Editing a nanobody against terpredoxin

The target is terpredoxin from Pseudomonas: MPRVVFIDEQSGEYAVDAQDGQSLMEVATQNGVPGIVAECGGSCVCATCRIEIEDAWVEIVGEANPDENDLLQSTGEPMTAGTRLSCQVFIDPSMDGLIVRVPLPA

The starting nanobody is: EVQLVESGGGLVQPGGSLRLSCAASGGSSSRYSMGWFRQAPGKEREFVAAISVRIGPTAYADSVKGRFTISADNSKNTAYLQMNSLKPEDTAVYYCAKRRYGNAYDWGQGTLVTVSS

Modelled complex:
Amino acid sequence: MPRVVFIDEQSGEYAVDAQDGQSLMEVATQNGVPGIVAECGGSCVCATCRIEIEDAWVEIVGEANPDENDLLQSTGEPMTAGTRLSCQVFIDPSMDGLIVRVPLPA
Amino acid sequence: EVQLVESGGGLVQPGGSLRLSCAASGGSSSRYSMGWFRQAPGKEREFVAAISVRIGPTAYADSVKGRFTISADNSKNTAYLQMNSLKPEDTAVYYCAKRRYGNAYDWGQGTLVTVSS
């Protein structure tokens, strides 16, 4: 089982075990990680599940698909190489040790 | 379009070693990862190893930790899988993979590794 570390800027570190195929949003909400809001229930119609993949892990996680990228860009907020929607990042075995930053609320 | 070409497969005795290579061509990103998967007859394709080729982590399936080492040479756009202490259960077609977007991969054609006495 891949282990994921969520770093919330206000409340600290949450190291949790994930199952292959779960989204980061599912992992976070099922484990009580604060700061990830699932207003649309993971349907990718809102940008409230925004996270930052730690820079060292960006290549392992891969790029946002075009639909996700369009949604992220539509918010007008600054983006980094690690900016993703947590509902669109799905855990697989390559992600054991993945570090995810939960940004402060806008 | 990414083209991935594997090499280095073959027949080896248990306890032996092989080094697989995967040469990548095409694509435009300087930030990518490469990995290896394998598929034994009658089984699903399974993850073996991955490496972030610019900076960062490697990952290994539990079944190969300590025996296999993944590495990359960015100047040659090539990833390597050093396989040591090979066991018959490592027999499979080994596929090179490059992460595209989401959980999608670009795949190579595969190279057969047979571990048998």

All binding outcomes here come from scoring the interfaces of predicted structures, so neither structures nor outcomes are measured.

1. The first round changes isoleucine 51 to tyrosine and arginine 99 to phenylalanine in the binder (numbered sequentially along the chain). Ile51 only grazes target Ile60. Arg99, in CDR3, forms a salt bridge with target Asp92, hydrogen bonds to Ser94 and the Ile60 backbone, and rests on Gly62. The pair is predicted to weaken binding greatly, so the starting design remains the parent sequence. The variant cannot be placed reliably. Phenylalanine can supply neither arginine's charge nor its side-chain hydrogen bonds, a likely cost, though Tyr51 may contribute.

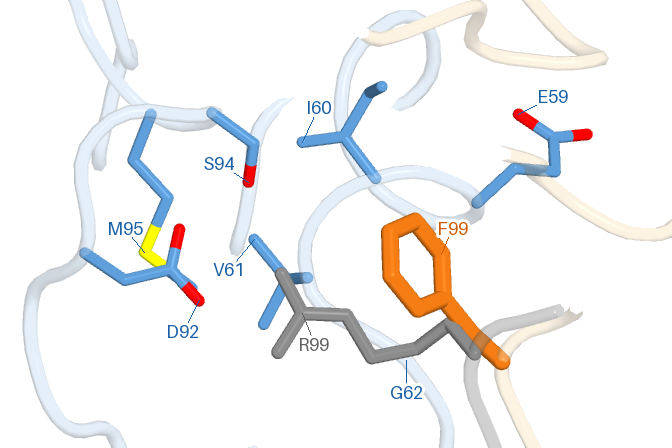
Arginine 99 to phenylalanine, overlaid on the parent pose, with the old side chain gray, the new one orange and target residues including Ile60, Asp92 and Ser94 blue. Each close-up shows one of several predicted models, with close polar atoms joined by dashes; the description keeps to bonds found in a majority of the models.

2. Next come serine 52 to aspartate and glycine 56 to proline, both in CDR2. Ser52 hydrogen bonds to target Glu59 and touches Ile60, while the binder's Gly56 has no consistent contact. In this variant the modelled hold is far weaker, with no dependable pose, and both edits are dropped. Aspartate plausibly repels target Glu59, and proline may restrict the loop's shape.

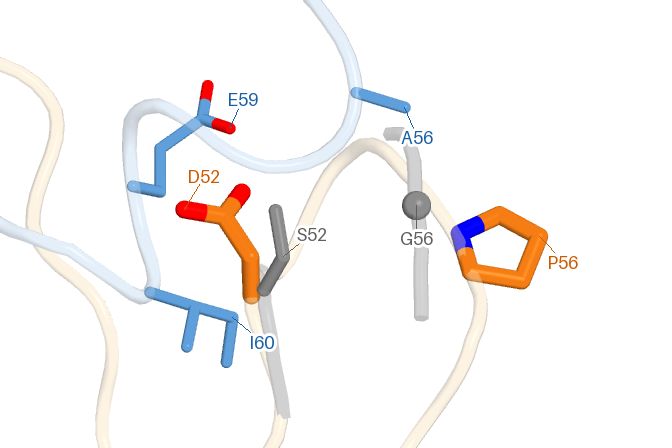
Serine 52 to aspartate and glycine 56 to proline, overlaid near target Ala56, Glu59 and Ile60.

3. In CDR1, the edits are arginine 31 to phenylalanine and tyrosine 32 to leucine. Arg31 forms salt bridges with target Asp55 and Glu59, bonds to the Asp55 backbone and touches Val58. Tyr32 just brushes target Glu59. With these in place, the binder is predicted to fall far below the parent sequence, which stays. No clear complex emerges, perhaps because an acidic patch loses a positive partner.

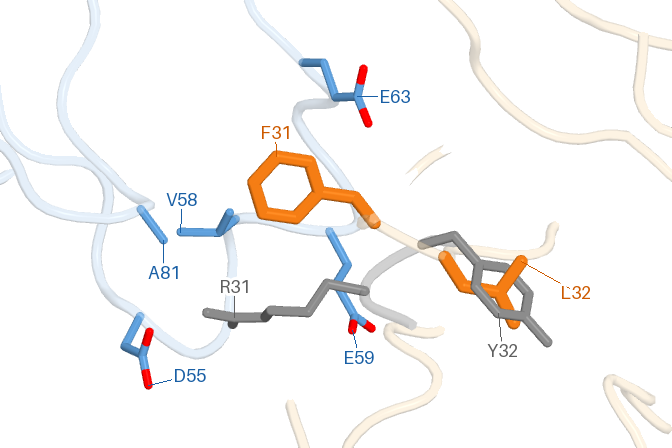
Arginine 31 to phenylalanine and tyrosine 32 to leucine, near target Asp55, Val58 and Glu59.

4. This round pairs tyrosine 32 to methionine with isoleucine 51 to valine. The old residues only skim target Glu59 and Ile60, respectively. The prediction marks this as a much worse binder, and it is discarded. Its placement is uncertain, and such faint original contacts do not explain the loss.

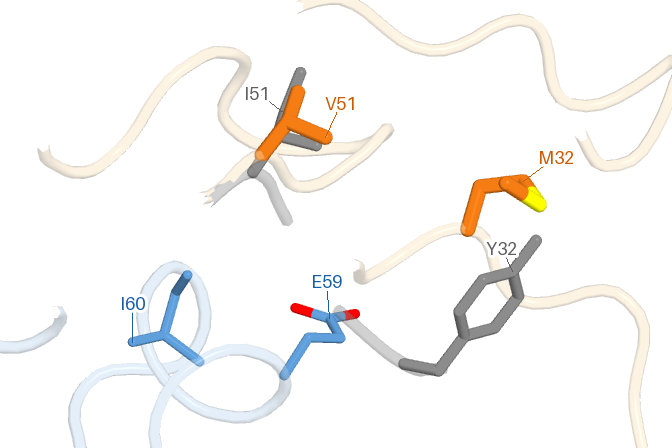
Tyrosine 32 to methionine and isoleucine 51 to valine, overlaid near target Glu59 and Ile60.

5. Tyrosine 32 to aspartate comes with tyrosine 101 to isoleucine. Tyr32 grazes target Glu59, and Tyr101, in CDR3, lies against target Glu63, Asn65 and Pro66. The edits are predicted to weaken binding sharply and are not kept. There is no trustworthy pose, but an acid near target Glu59 and the loss of the ring at binder position 101 are both possible causes.

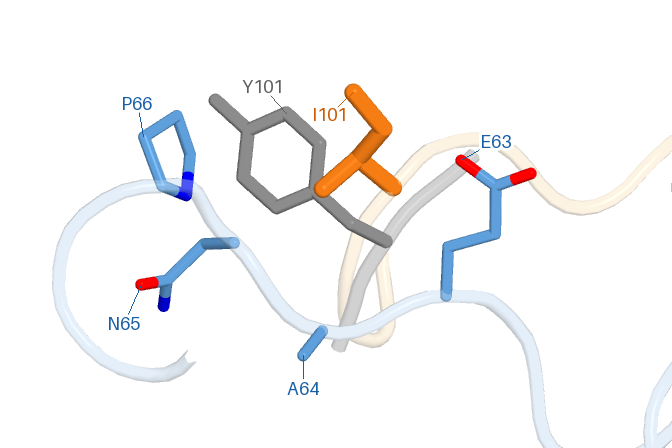
Tyrosine 101 to isoleucine, beside target Glu63, Asn65 and Pro66.

6. The edits are arginine 31 to tyrosine and tyrosine 105 to glutamate. Arg31 pairs with target Asp55 and Glu59, while Tyr105, in CDR3, just reaches target Asp92 and Ser94. This variant's computed hold is far weaker, with no settled placement, so the parent sequence stands. Removing a positive charge and adding a negative one probably both suit this acidic surface poorly.

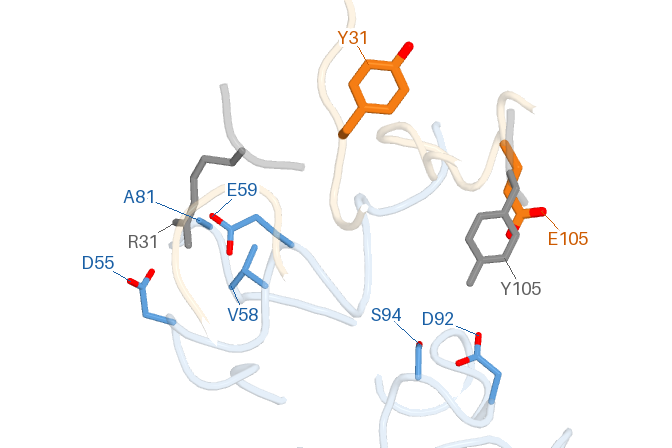
Arginine 31 to tyrosine and tyrosine 105 to glutamate, overlaid near target Asp55, Glu59, Asp92 and Ser94.

7. Here the edits are serine 52 to arginine and glycine 102 to tyrosine. Ser52 bonds to target Glu59, and Gly102 makes a backbone-to-backbone hydrogen bond with target Glu63. With both in place, the binder is expected to badly underperform the parent sequence and is set aside. No reliable complex is modelled. Both edits put bulk where a small residue sits close to the target, so crowding may outweigh any charge attraction.

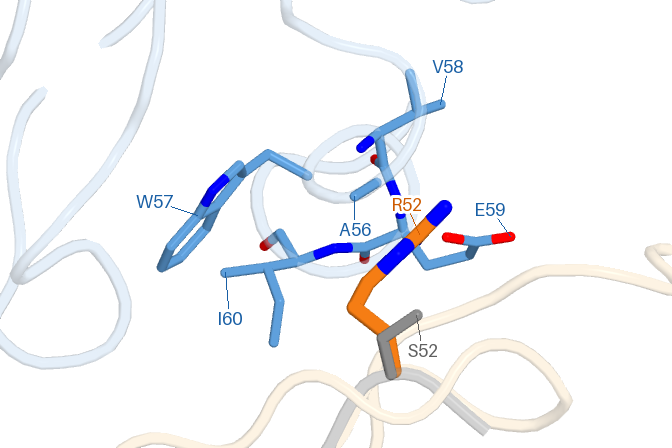
Serine 52 to arginine, overlaid near target Trp57, Glu59 and Ile60.

8. This round combines arginine 31 to glycine with tyrosine 105 to arginine. Arg31 bridges target Asp55 and Glu59, and Tyr105 lightly touches target Asp92 and Ser94. The computed verdict is a worse binder, and neither edit is kept. The pose is again unresolved. A new arginine elsewhere apparently does not make up for the one facing those two acids.

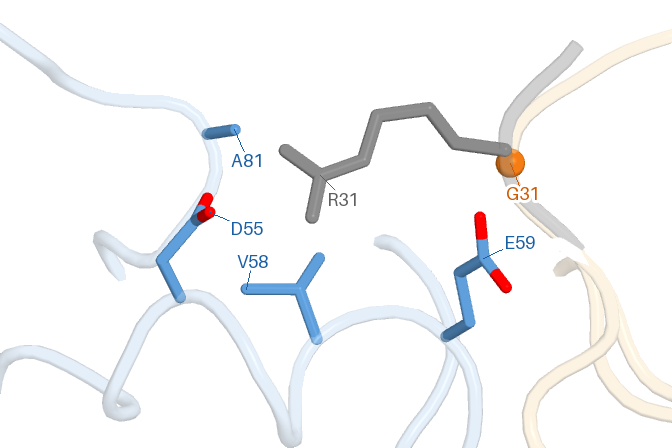
Arginine 31 to glycine, near target Asp55, Val58 and Glu59.

9. Next are serine 33 to alanine in CDR1 and isoleucine 55 to threonine in CDR2. Ser33 sits against target Glu59 and Ile60 and bonds to the Glu59 backbone, while Ile55 skims target Ala56 and Glu59. The pair is predicted to strengthen binding and enters the parent sequence. Ala33 keeps the packing without the bond, and Thr55 rests on target Ala56 and bonds to its backbone. The bond to the target's Asp55 backbone passes from binder Arg31 to Arg54, while Ser52 loses its bond and Tyr101 leaves target Pro66. A better seated CDR2 could explain the gain, but neither edit is tested alone.

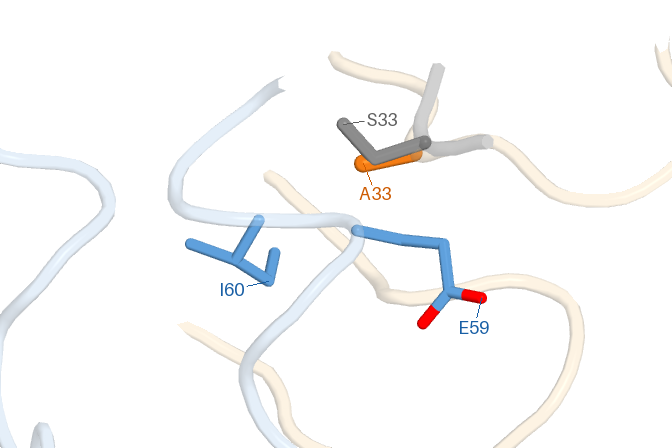
Serine 33 to alanine, beside target Glu59 and Ile60.

10. Proline 57 to histidine comes with tyrosine 101 to glutamate. Pro57, in CDR2, lies against target Ala56 and Trp57, and Tyr101 against target Glu63 and Asn65. In this variant the predicted hold is stronger, and both edits carry forward. Both new residues keep those contacts, and His57 adds a hydrogen bond to target Trp57. Binder Ser52 regains its bond to target Glu59, Thr55 loses its backbone bond, and framework Asp62 comes near the like-charged target Asp96. Histidine's ability to both pack and bond may help, though Glu101's share is unknown.

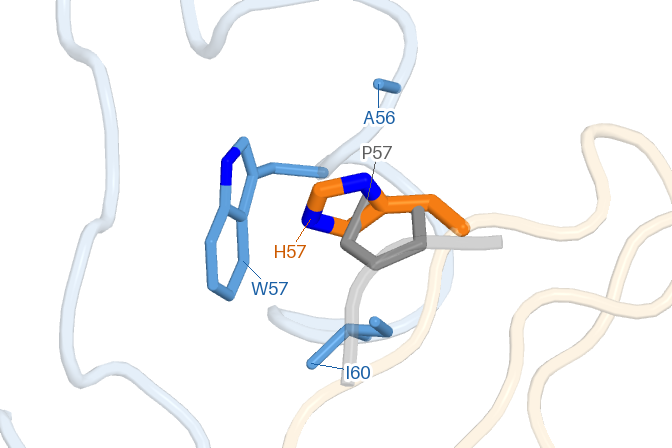
Proline 57 to histidine, beside target Ala56, Trp57 and Ile60.

11. The edits are serine 52 to aspartate and asparagine 103 to glutamine. Ser52 bonds to target Glu59, and Asn103, in CDR3, leans on target Phe90. With them in place, the binder is predicted to trail far behind the parent sequence, which stays. No convincing pose is found. Aspartate 52 has now fared poorly with two different partners, which suggests repulsion from target Glu59.

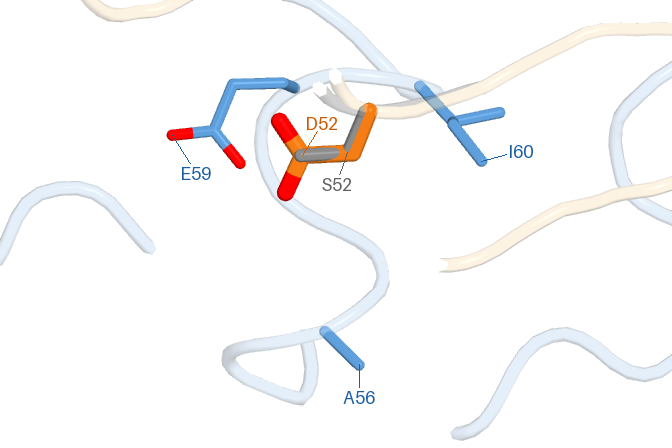
Serine 52 to aspartate, overlaid near target Ala56, Glu59 and Ile60.

12. This round changes alanine 33 to glutamine and glutamate 101 to glutamine. Ala33 touches target Glu59 and Ile60, and Glu101 touches target Glu63 and Asn65. The prediction reads as a roughly neutral change, and the parent sequence is retained. Gln33 bonds to the backbone of target Ile60, and Gln101 to that of target Ala64. New polar contacts need not add affinity, possibly because they replace bonds to water.

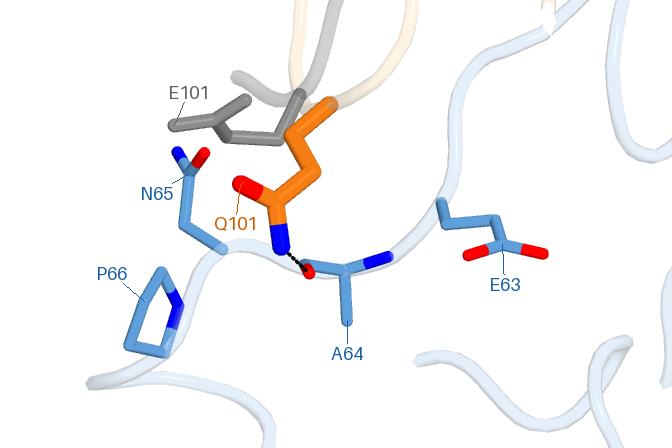
Glutamate 101 to glutamine, beside target Glu63, Ala64 and Asn65.

13. In CDR2, arginine 54 to glycine joins alanine 59 to isoleucine. Arg54 forms salt bridges with target Asp55 and Glu59 and bonds to the Asp55 backbone, while Ala59 touches target Trp57. The edits are predicted to weaken binding and are dropped. Gly54 bonds through its backbone to target Glu59, and Ile59 reaches both target Trp57 and Ile60, but framework Lys65 loses its salt bridge with target Asp96. The lost charge pairs probably outweigh the added packing.

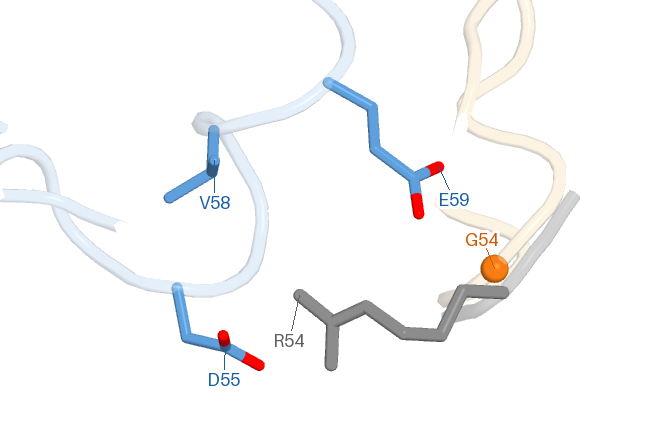
Arginine 54 to glycine, near target Asp55, Val58 and Glu59.

14. Next come tyrosine 32 to valine and threonine 55 to lysine. Tyr32 grazes target Glu59, and Thr55 now only brushes target Asp55, Ala56 and Glu59. This variant's modelled hold is far weaker, so it is not kept. Val32 remains marginal, and Lys55 forms a salt bridge with target Asp55, while binder Arg54 loses its bridge and backbone bond to that residue. Lysine may displace a better partner, or losing Tyr32 may unsettle CDR1.

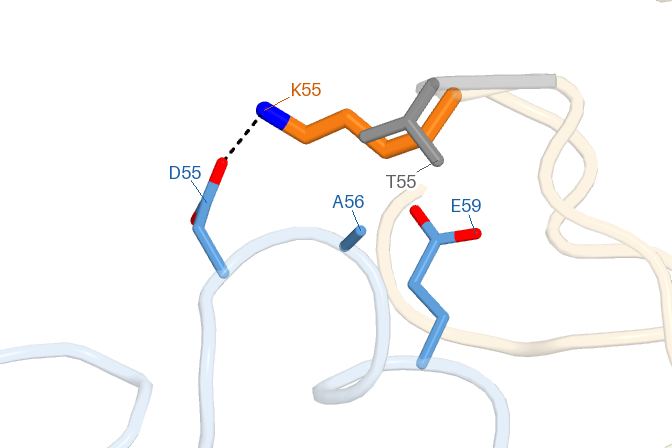
Threonine 55 to lysine, near target Asp55, Ala56 and Glu59.

15. In CDR3, the edits are arginine 100 to serine and tyrosine 105 to tryptophan. Arg100 makes only glancing contact with target Gly62 and Glu63, as Tyr105 does with target Asp92 and Ser94. With both in place, the binder is predicted to outperform the parent sequence and replaces it. Ser100 makes a backbone-to-backbone bond with target Glu63, and Trp105 hydrogen bonds to target Asp92. Binder Arg31 also gains a salt bridge with target Glu63, which Glu101 no longer rests against. The indole NH may suit the carboxylate, and serine may let the loop settle closer.

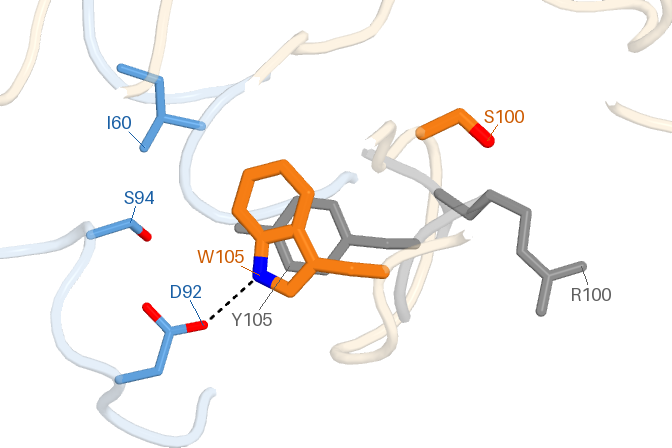
Tyrosine 105 to tryptophan and arginine 100 to serine, with target Ile60, Asp92 and Ser94.

16. This round pairs arginine 99 to lysine with tryptophan 105 to tyrosine. Arg99 engages target Ile60, Gly62, Asp92 and Ser94, and Trp105 bonds to target Asp92. The computed verdict is a worse binder, so the parent sequence stands. Lys99 keeps the salt bridge and bonds to the backbones of target Ile60 and Val61, but misses Ser94 and Gly62. Binder Tyr105 makes no lasting contact. Keeping the charge seems insufficient, although either edit could account for the drop.

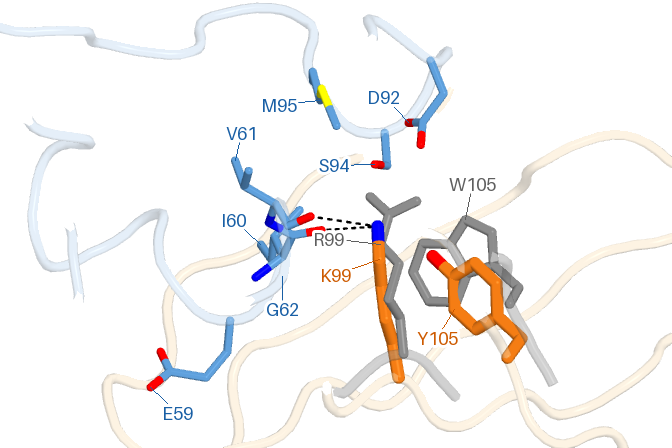
Arginine 99 to lysine and tryptophan 105 to tyrosine, near target Ile60, Val61, Asp92 and Ser94.

17. The edits are arginine 54 to histidine and arginine 99 to tyrosine. Arg54 pairs with target Asp55 and Glu59, and Arg99 with target Asp92. Together they are predicted to weaken binding severely and are discarded. The variant has no well-defined pose, plausibly because two largely neutral rings cannot replace salt bridges at two separate acidic patches.

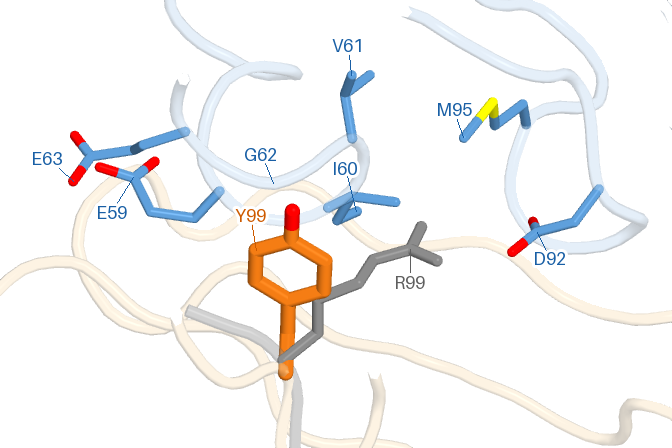
Arginine 99 to tyrosine, overlaid near target Ile60, Gly62 and Asp92.

18. Tyrosine 32 to glutamate comes with isoleucine 51 to valine. The old residues just brush target Glu59 and Ile60, respectively. In this variant the expected hold is weaker, and neither edit is kept. The new residues touch just as lightly, but binder Ser100 loses its backbone bond to target Glu63. The effect may be indirect, through the way these positions support the loops.

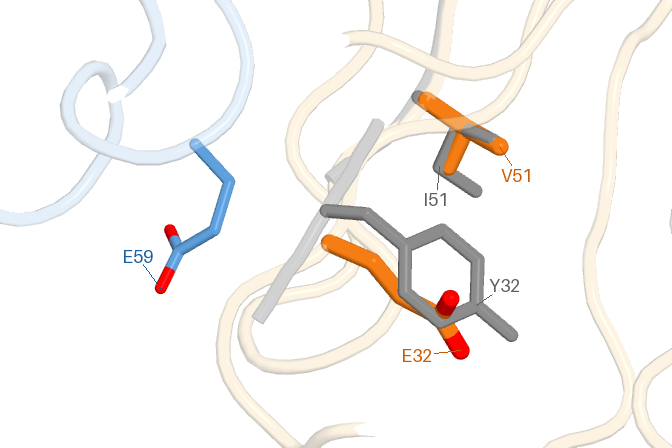
Tyrosine 32 to glutamate and isoleucine 51 to valine, with target Glu59.

19. This round changes tyrosine 32 to arginine and asparagine 103 to tryptophan. Tyr32 grazes target Glu59, while Asn103 rests on target Phe90 and bonds to its backbone. With these in place, the binder is predicted to underperform the parent sequence, which is retained. Arg32 forms a salt bridge with target Glu63, but binder Arg31 loses its bridge to target Glu59. Trp103 lies against target Asn65 and Pro66 instead of Phe90. The new contacts seem to be worth less than those they displace.

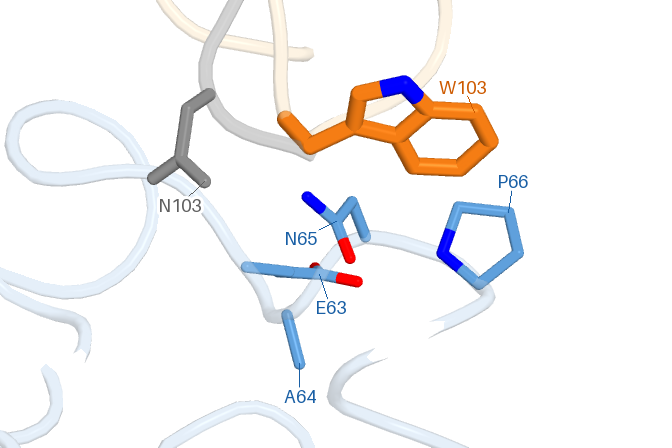
Asparagine 103 to tryptophan, with the old binder overlaid on the new pose, near target Glu63, Asn65 and Pro66.

The best design is the one from round 15, predicted to bind far better than the start. It carries serine 33 to alanine, isoleucine 55 to threonine, proline 57 to histidine, arginine 100 to serine, tyrosine 101 to glutamate and tyrosine 105 to tryptophan.

Its sequence is: EVQLVESGGGLVQPGGSLRLSCAASGGSSSRYAMGWFRQAPGKEREFVAAISVRTGHTAYADSVKGRFTISADNSKNTAYLQMNSLKPEDTAVYYCAKRSEGNAWDWGQGTLVTVSS

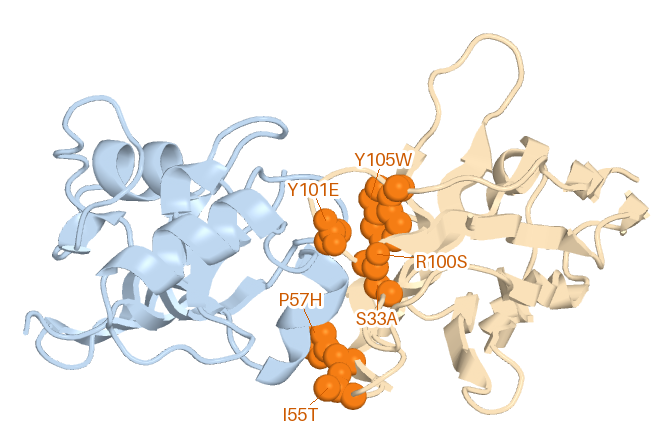
The whole final complex, with the target pale blue, the binder pale orange and the side chains that differ from the start as orange spheres.

Against this acidic site, the predictions favor precisely placed arginines: Arg31 facing target Glu59 and Glu63, Arg54 facing target Asp55 and Glu59, and Arg99 spanning target Asp92, Ser94 and the Ile60 backbone. They favor small residues where the chains come close, with Ala33 and Ser52 beside target Glu59, and Ser100 and Gly102 bonding to the backbone of target Glu63. Around these, they favor side chains that can donate a hydrogen bond: His57 to target Trp57, Asn103 to the backbone of target Phe90, and Trp105 to target Asp92. Framework Phe47 adds packing against target Pro93 and Ser94.

Since edits come in pairs, advice on any single position is an inference. The predictions disfavor replacing those three arginines, putting an acid or a bulky residue at binder position 52, and adding positive charges that displace existing salt bridges. Binder position 101 appears tolerant, even of glutamate. Every variant that replaces the binder's Tyr32 or Ile51 is predicted to bind worse, so both are best kept despite how little they touch the target.